Editing a minibinder against a PASTA domain-containing protein

The target was a PASTA domain-containing protein from Actinomycetota, possibly a single domain of it: MRRILMLLALCAVLAGCGGTYNPPAVPAATPTSPSALTVPDEVGKNAAVALDELHKLGFTNVDLGTVDGHEVVILPQNWTVRTQSAAPGTRLAGAAKIVLGCARNG

The starting design was a minibinder of 83 residues: QSARELRRELRRFMRKYPGKPSKKDIRKFLRLMKKVHKENPGKDKKEFIQIGKEFADFLKNRGVDDYEIYLNIENWIDAVQNQ

Modelled complex:
């Protein structure tokens, strides 16, 4: 048993040297949250339409930001979506935050 | 004569209206916003912008749907930013 402990210590060193990395052959092993919703593509849409579509899908935490140097969106119908914080096809919980970056029309 | 005074007036306005505010009083507050900003050029930009946001959110929560009121608030915020 005591001499086997020395051999175990040597094997631990070899295991540490020989198998130290697990290549990310499946790097997307992180499970999607249950009840996840699929993010649609809202870029190019009127911001009021995009907001309504996201709410109807079940997204409850949608913010409108700006990307054109203006400070705030007050009237979504006067803005166009230029960016979205989550790519189309992303699986998110309904409470997850989505930010739409908007530019003012006209 | 600053963003703090305008915020105090906003809180007073919000307490006055448990329901839908009158258009007359909304326009009166818009005139106050414009006056206070004109008197304080380049000062307290973040506070003024926050006050404009709070006023718009309050009016939306009270069911105000007047397009020109919200356009005036949005333009006022823009003017504050671009001072």
């Amino acid at each position: 048993m005591r001499r086997i402990l020395m051999l175990l210590a040597l094997c631990a060193v070899l295991a540490g040297c020989g198998g130290t990395y697990n290549p990310p052959a499946v790097p997307a092993a992180t499970p999607t949250s249950p009840s996840a919703l699929t993010v649609p593509d809202e870029v190019g849409k009127n911001a009021a339409v995009a907001l309504d579509e996201l709410h109807k899908l079940g997204f409850t935490n949608v913010d409108l930001g700006t990307v054109d140097g203006h400070e705030v969106v007050i009237l979504p119908q006067n803005w166009t979506v230029r960016t979205q914080s989550a790519a189309p096809g992303t699986r998110l919980a309904g409470a997850a935050k989505i930010v739409l970056g908007c530019a003012r029309n006209g | 004569q600053s963003a703090r005074e305008l915020r105090r007036e906003l809180r007073r306005f919000m307490r006055k209206y448990p329901g839908k505010p009158s258009k007359k009083d909304i326009r009166k507050f818009l005139r106050l916003m414009k006056k206070v900003h004109k008197e304080n050029p380049g000062k307290d930009k973040k506070e003024f912008i926050q006050i404009g946001k709070e006023f718009a959110d309050f009016l939306k929560n009270r069911g105000v749907d007047d397009y020109e009121i919200y356009l005036n608030i949005e333009n006022w915020i823009d003017a504050v930013q671009n001072q």

All structures and changes in binding described here came from computation, and none was measured.

The site ran from a target loop, H70 to L75, through a short helical stretch, P76 to N78, to the strand residues W79 and R104. The loop offered the hydrophobic side chains of V72, I74 and L75, along with backbone groups available for hydrogen bonding. Polar target residues flanked them: H70 and E71 at one end, N78 and R104 at the other. The binder met this surface with helices 3 and 4. Each mutant was made from, and compared with, the best design so far, called the parent.

The first mutant carried Q81E, in helix 4. Binder Q81 had rested against target H70 and E71 and hydrogen-bonded to the backbone of G69 and E71. Set against the parent, the mutant was superior in predicted binding, and it became the new parent. E81 kept the bond to the target's E71 backbone and formed one to H70, while binder I49 and E74 gained contacts with target V72 and N78, respectively. A carboxylate probably made a good partner for the histidine, especially if the ring carried some positive charge.

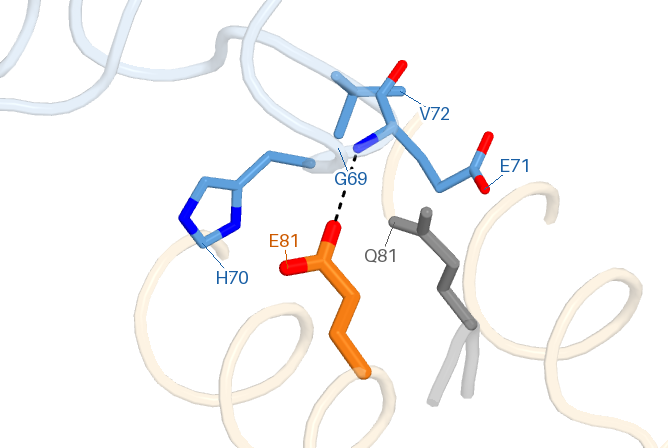
Binder Q81E beside target G69, H70, E71 and V72, with the old side chain gray, the new one orange and the target's residues blue. Each close-up shows one of several predicted models, with close polar atoms joined by dashes; only those that persist from model to model count as bonds in the text.

The next mutant combined K60R in helix 3 with Y67W in helix 4. Binder K60 had hydrogen-bonded to the backbone of target I74, and Y67 had lain against target L75 and Q77. The prediction read as a gain for binding, and both edits were carried forward. R60 kept the backbone bond, W67 covered target L75, and binder I73 now met target I74. The broader ring or arginine's extra hydrogen-bond donors may have helped, but neither edit was tested alone.

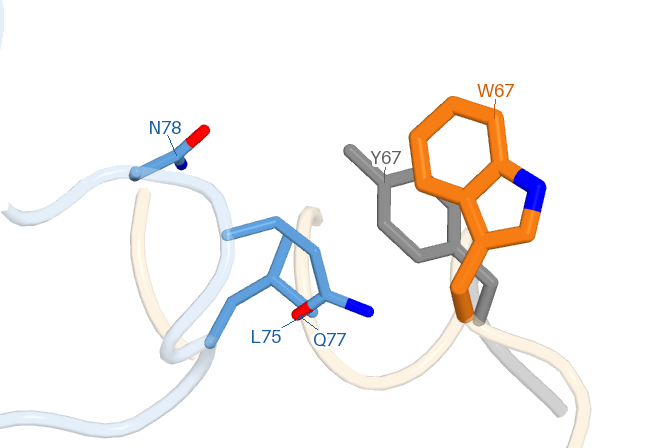
Binder Y67W with target L75, Q77 and N78.

K53I in helix 3 came together with D78K in helix 4. Binder K53 had only grazed target V72 and I74, whereas D78 had formed a salt bridge with target R104. The modelled interface was plausibly far less stable, and the parent stayed. No reliable bound arrangement emerged. Placing a lysine opposite an arginine probably turned attraction into repulsion, although K53I may have contributed.

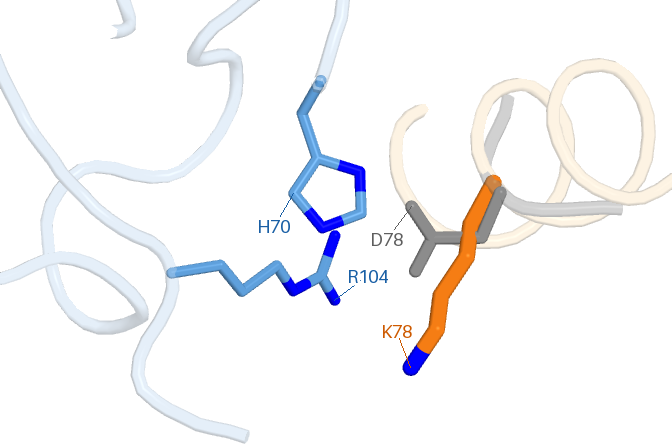
Binder D78K with target H70 and R104.

I73L changed a helix 4 residue that leaned on target I74. Predicted affinity held about level, and the edit was not adopted. Leucine made the same contact, while binder Y70 and E81 picked up packing against target L75 and H70, respectively. The position apparently accepted either shape of a medium-sized hydrophobic side chain.

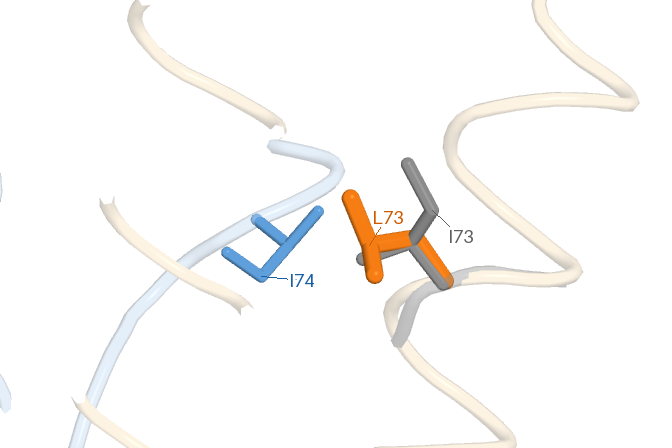
Binder I73L with target I74.

A56G removed the helix 3 methyl group that sat against target I74. The binder was now expected to bind less readily, so alanine stayed. Glycine made no lasting contact with the target. The loss of a small hydrophobic contact, glycine's tendency to loosen a helix, or both could explain the result.

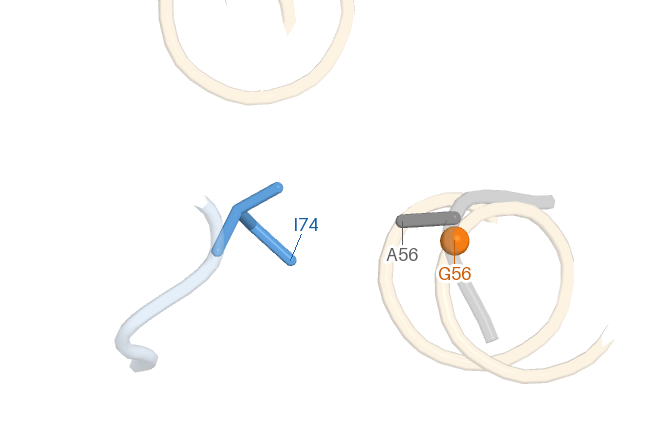
Binder A56G with target I74.

K53A was paired with E81K. Binder K53 had brushed target V72 and I74, and E81 had hydrogen-bonded to target H70 and the E71 backbone. The pair was predicted to render the binder far less potent at binding, and was dropped. The mutant could not be placed on the target with confidence. Lysine cannot accept hydrogen bonds as glutamate does, which offered a likely explanation, but the share due to K53A was unknown.

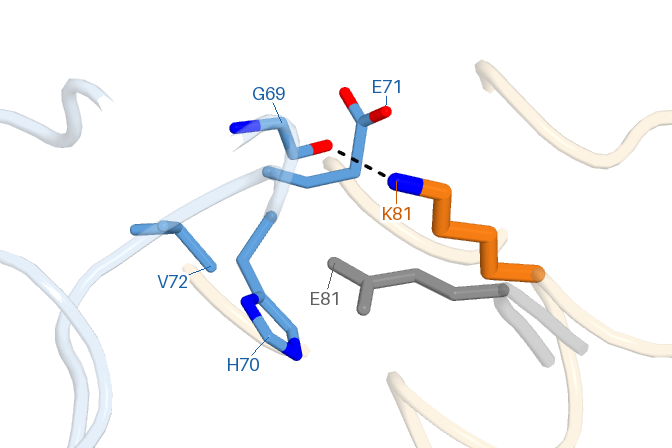
Binder E81K with target G69, H70, E71 and V72.

Another mutant joined K46Y, in helix 3, to E81Q. Binder K46 had made a salt bridge with target E71, close to where E81 held target H70 and the E71 backbone. Compared with the parent, its computed binding was far inferior. Y46 found no steady partner, and Q81 returned to the backbone of target G69 and E71 without bonding to H70. Binder N75 gained a hydrogen bond to target R104, which apparently could not make up for the two lost interactions.

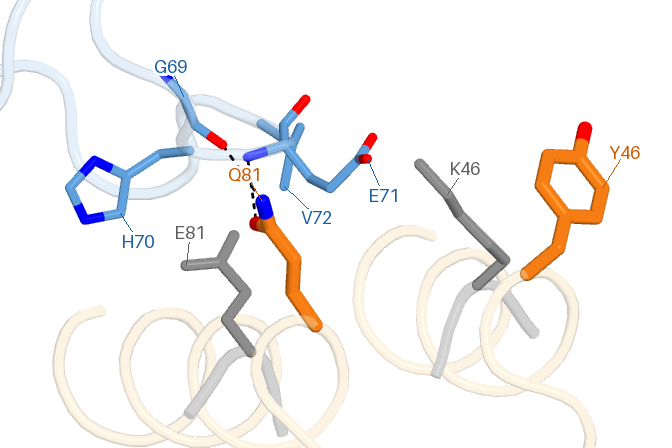
Binder E81Q and K46Y with target G69, H70, E71 and V72.

K46V and E81M put hydrophobic side chains in place of the same two partners of target E71 and H70. This amounted to a large loss for predicted binding. V46 had no stable contact, and M81 merely lay against target E71. New hydrogen bonds appeared from binder N75 to target R104 and from binder D78 to target H70. Even so, nonpolar packing seemed a poor substitute for charged partners at this end of the loop.

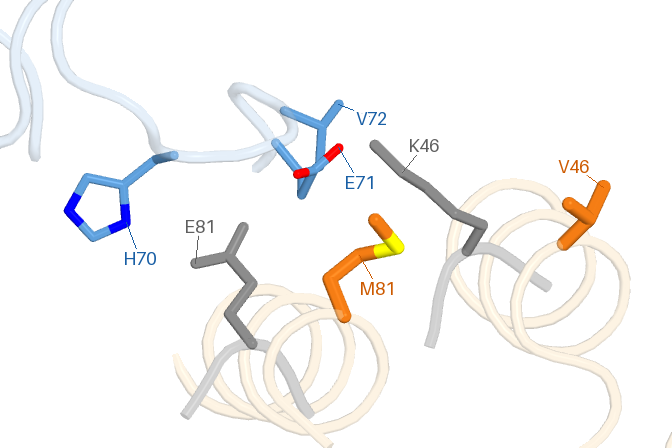
Binder E81M and K46V with target H70, E71 and V72.

R60H and E81A shortened two hydrogen-bonding side chains: R60 had reached the backbone of target I74, and E81 had reached target H70 and the E71 backbone. The resulting interface was modelled as much less stable. H60 lost steady contact, and A81 only touched target E71. Several other contacts came and went, with binder L71 and E74 no longer packing against target L75, and binder I73 leaving target I74. The shorter side chains probably could not anchor the loop, though their effects could not be separated.

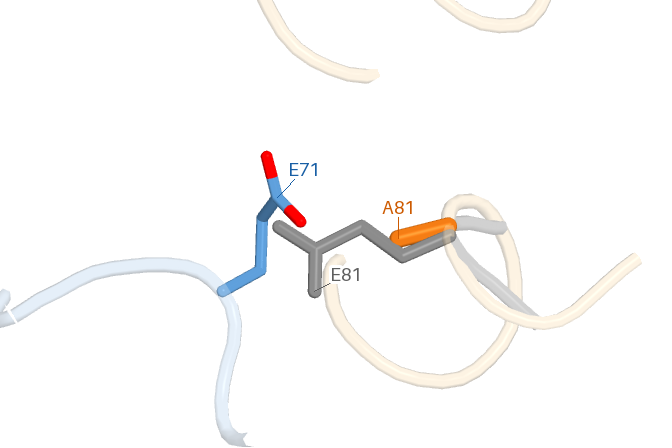
Binder E81A with target E71, the old binder laid onto the new pose.

E81Q was then tried alone, restoring the starting residue where glutamate had bonded to target H70 and the E71 backbone. As a result, predicted affinity decreased sharply, and E81 stayed. Glutamine packed against target H70 and E71 and bonded to the G69 and E71 backbone, but lacked the hydrogen bond to H70. Since the two side chains are nearly the same size, the charge and that bond were the likely difference.

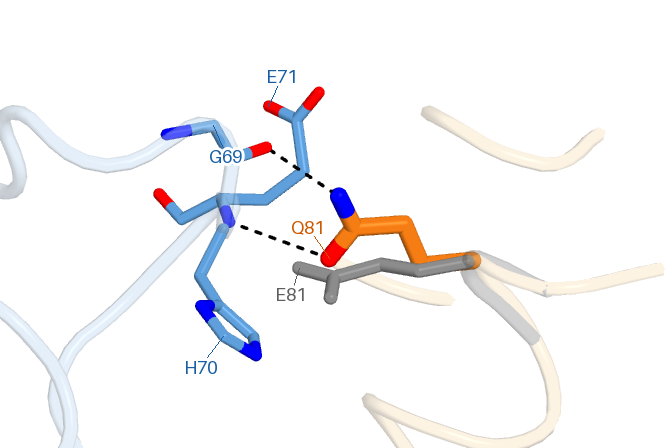
Binder E81Q with target G69, H70 and E71, the old binder laid onto the new pose.

L71F placed an aromatic ring in helix 4, where leucine had touched target L75. The mutant was predicted to bind less readily and was set aside. F71 still met target L75, and binder E81 gained packing against target H70, so the contacts did not explain the loss. The rigid ring may have fitted less comfortably.

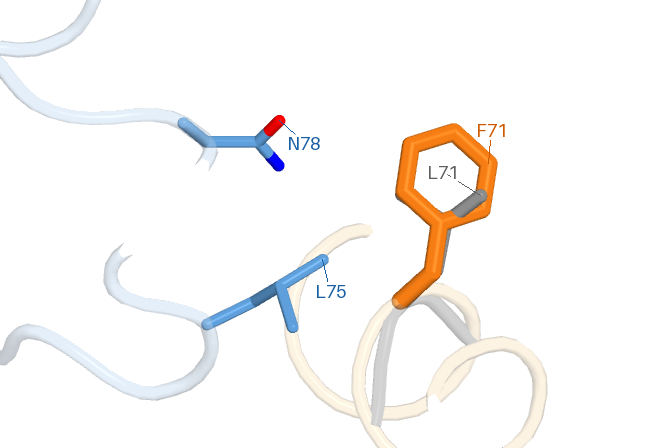
Binder L71F with target L75 and N78.

L71I exchanged that same neighbor of target L75 for its isomer. By the prediction, this left the binder far less potent at binding than the parent. Isoleucine also touched target L75, and again the contacts gave no explanation. Branching next to the backbone may have restricted the side chain or suited the helix less well.

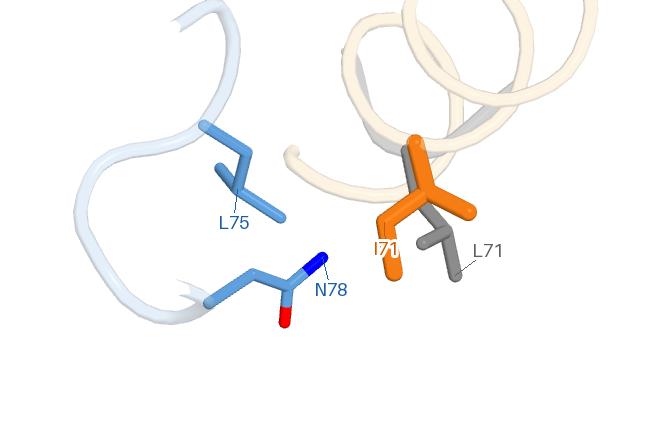
Binder L71I with target L75 and N78.

K46E reversed the charge of the helix 3 lysine that paired with target E71. Next to the parent, the mutant showed inferior predicted binding, and lysine was retained. E46 made no persistent target contact. This single edit suggested that the salt bridge was useful, although repulsion between the two glutamates may have added to the cost.

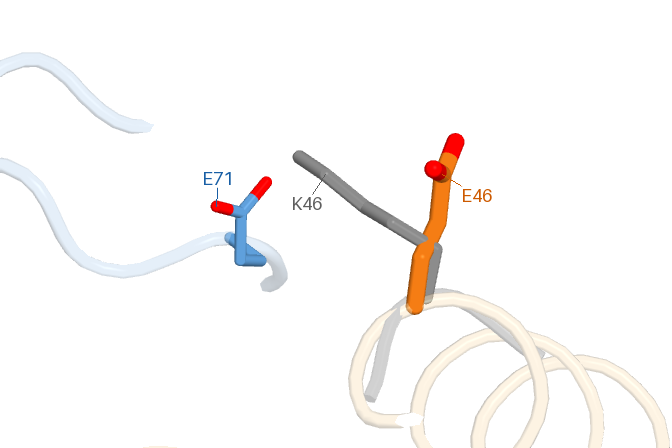
Binder K46E with target E71.

E74D shortened a helix 4 side chain by one carbon. Binder E74 had hydrogen-bonded to the target's I74 and L75 backbone and to N78 and W79, formed a salt bridge with R104, and nestled among I74, L75, W79 and R104. The computed result was a large loss for binding. D74 kept the bonds to target I74, N78 and R104 but lost the L75 backbone bond and all contact with W79. Binder Y70, N75 and D78 gained contacts, yet aspartate seemed too short to complete the network, despite having the same charge.

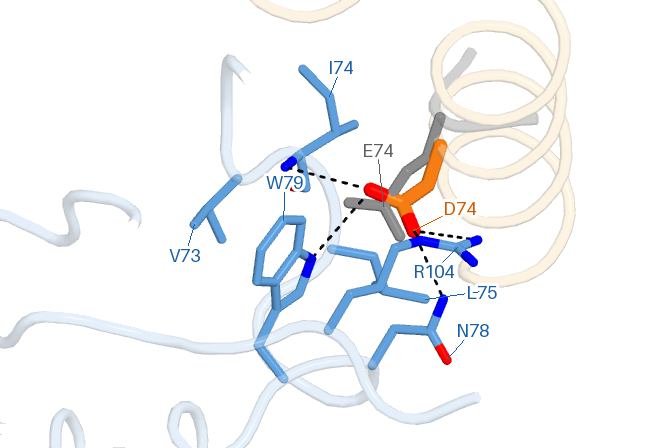
Binder E74D with target V73, I74, L75, N78, W79 and R104.

I73R introduced a long, charged side chain where isoleucine had rested on target I74. The predicted interface was plausibly far less stable, and the parent was kept. There was no trustworthy pose to inspect. Given that leucine had been tolerated, the likely difficulty was burying a bulky charged group against a hydrophobic residue.

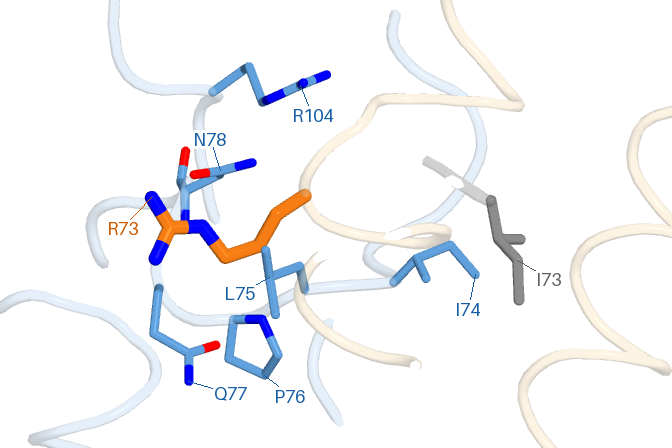
Binder I73R with target I74, L75, P76, Q77, N78 and R104, the mutant laid onto the parent's pose.

L71Q put a polar amide in place of the leucine beside target L75. With this edit, predicted affinity increased, and the mutant became the parent. Q71 preserved the contact with target L75 and added a hydrogen bond to target N78. Binder Y70 gained packing on target L75 as binder E74 lost it, and E81 settled against target H70. Unlike phenylalanine or isoleucine, glutamine could apparently pack with its flexible stem while bonding through its tip.

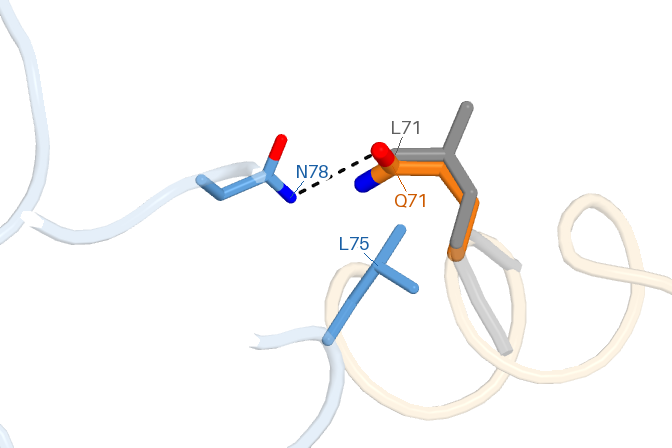
Binder L71Q with target L75 and N78.

On this parent, E81L replaced the glutamate that lay against target H70 and E71 and hydrogen-bonded to both. The binder was now expected to bind far less readily, and the edit was discarded. Its position on the target was uncertain. Leucine's side chain cannot form hydrogen bonds, so it presumably lost the hold on the histidine.

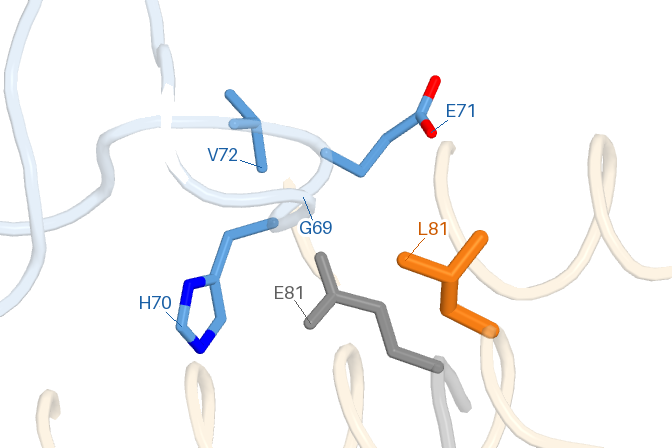
Binder E81L with target G69, H70, E71 and V72.

E74D was tried again, now alongside Q71. Binder E74 had still been bonded to the target's I74 and L75 backbone and to N78, W79 and R104. The edit was predicted to make the binder much less potent at binding, and glutamate stayed. This time no dependable pose emerged, but insufficient reach remained the likely cause.

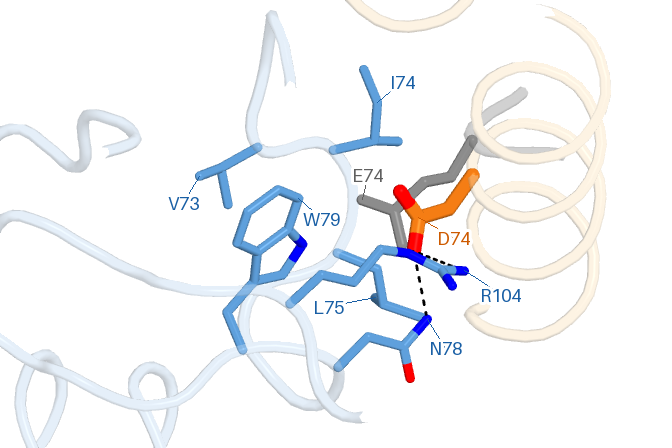
Binder E74D in the Q71 parent, with target V73, I74, L75, N78, W79 and R104.

The best design overall carried K60R, Y67W, L71Q and Q81E: QSARELRRELRRFMRKYPGKPSKKDIRKFLRLMKKVHKENPGKDKKEFIQIGKEFADFLRNRGVDDWEIYQNIENWIDAVENQ

Its predicted binding was far better than that of the starting design, and its interface was modelled with confidence.

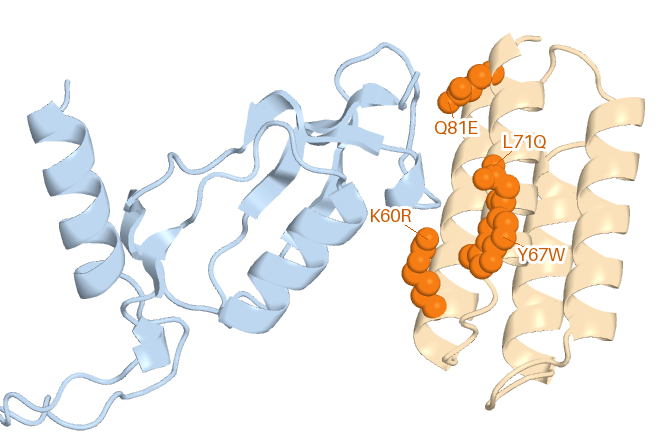
The whole final complex, with the target pale blue, the binder pale orange and the side chains that differ from the start as orange spheres.

Taken together, the predictions favored a binder that covered the target's hydrophobic loop and secured it with well-placed polar groups. Two binder glutamates stood out. E74 had the length to reach the loop backbone as well as target N78, W79 and R104, and E81 engaged target H70 and the E71 backbone. A positive charge at binder position 46 suited target E71. A negative charge at 78 seemed to suit target R104, though that evidence came from a double edit.

Against target I74, the predictions favored alanine over glycine at binder position 56, and isoleucine or leucine at 73. Binder I49, Y70 and I77 completed the hydrophobic cover but were never varied. At 71, glutamine did best, touching target L75 while bonding to N78, and binder R60 and W67 were favored as a pair. The changes to avoid, by these predictions, were shortening binder E74, removing the carboxylate at 81, reversing the salt-bridge charges, and placing glycine at 56, arginine at 73, or phenylalanine or isoleucine at 71.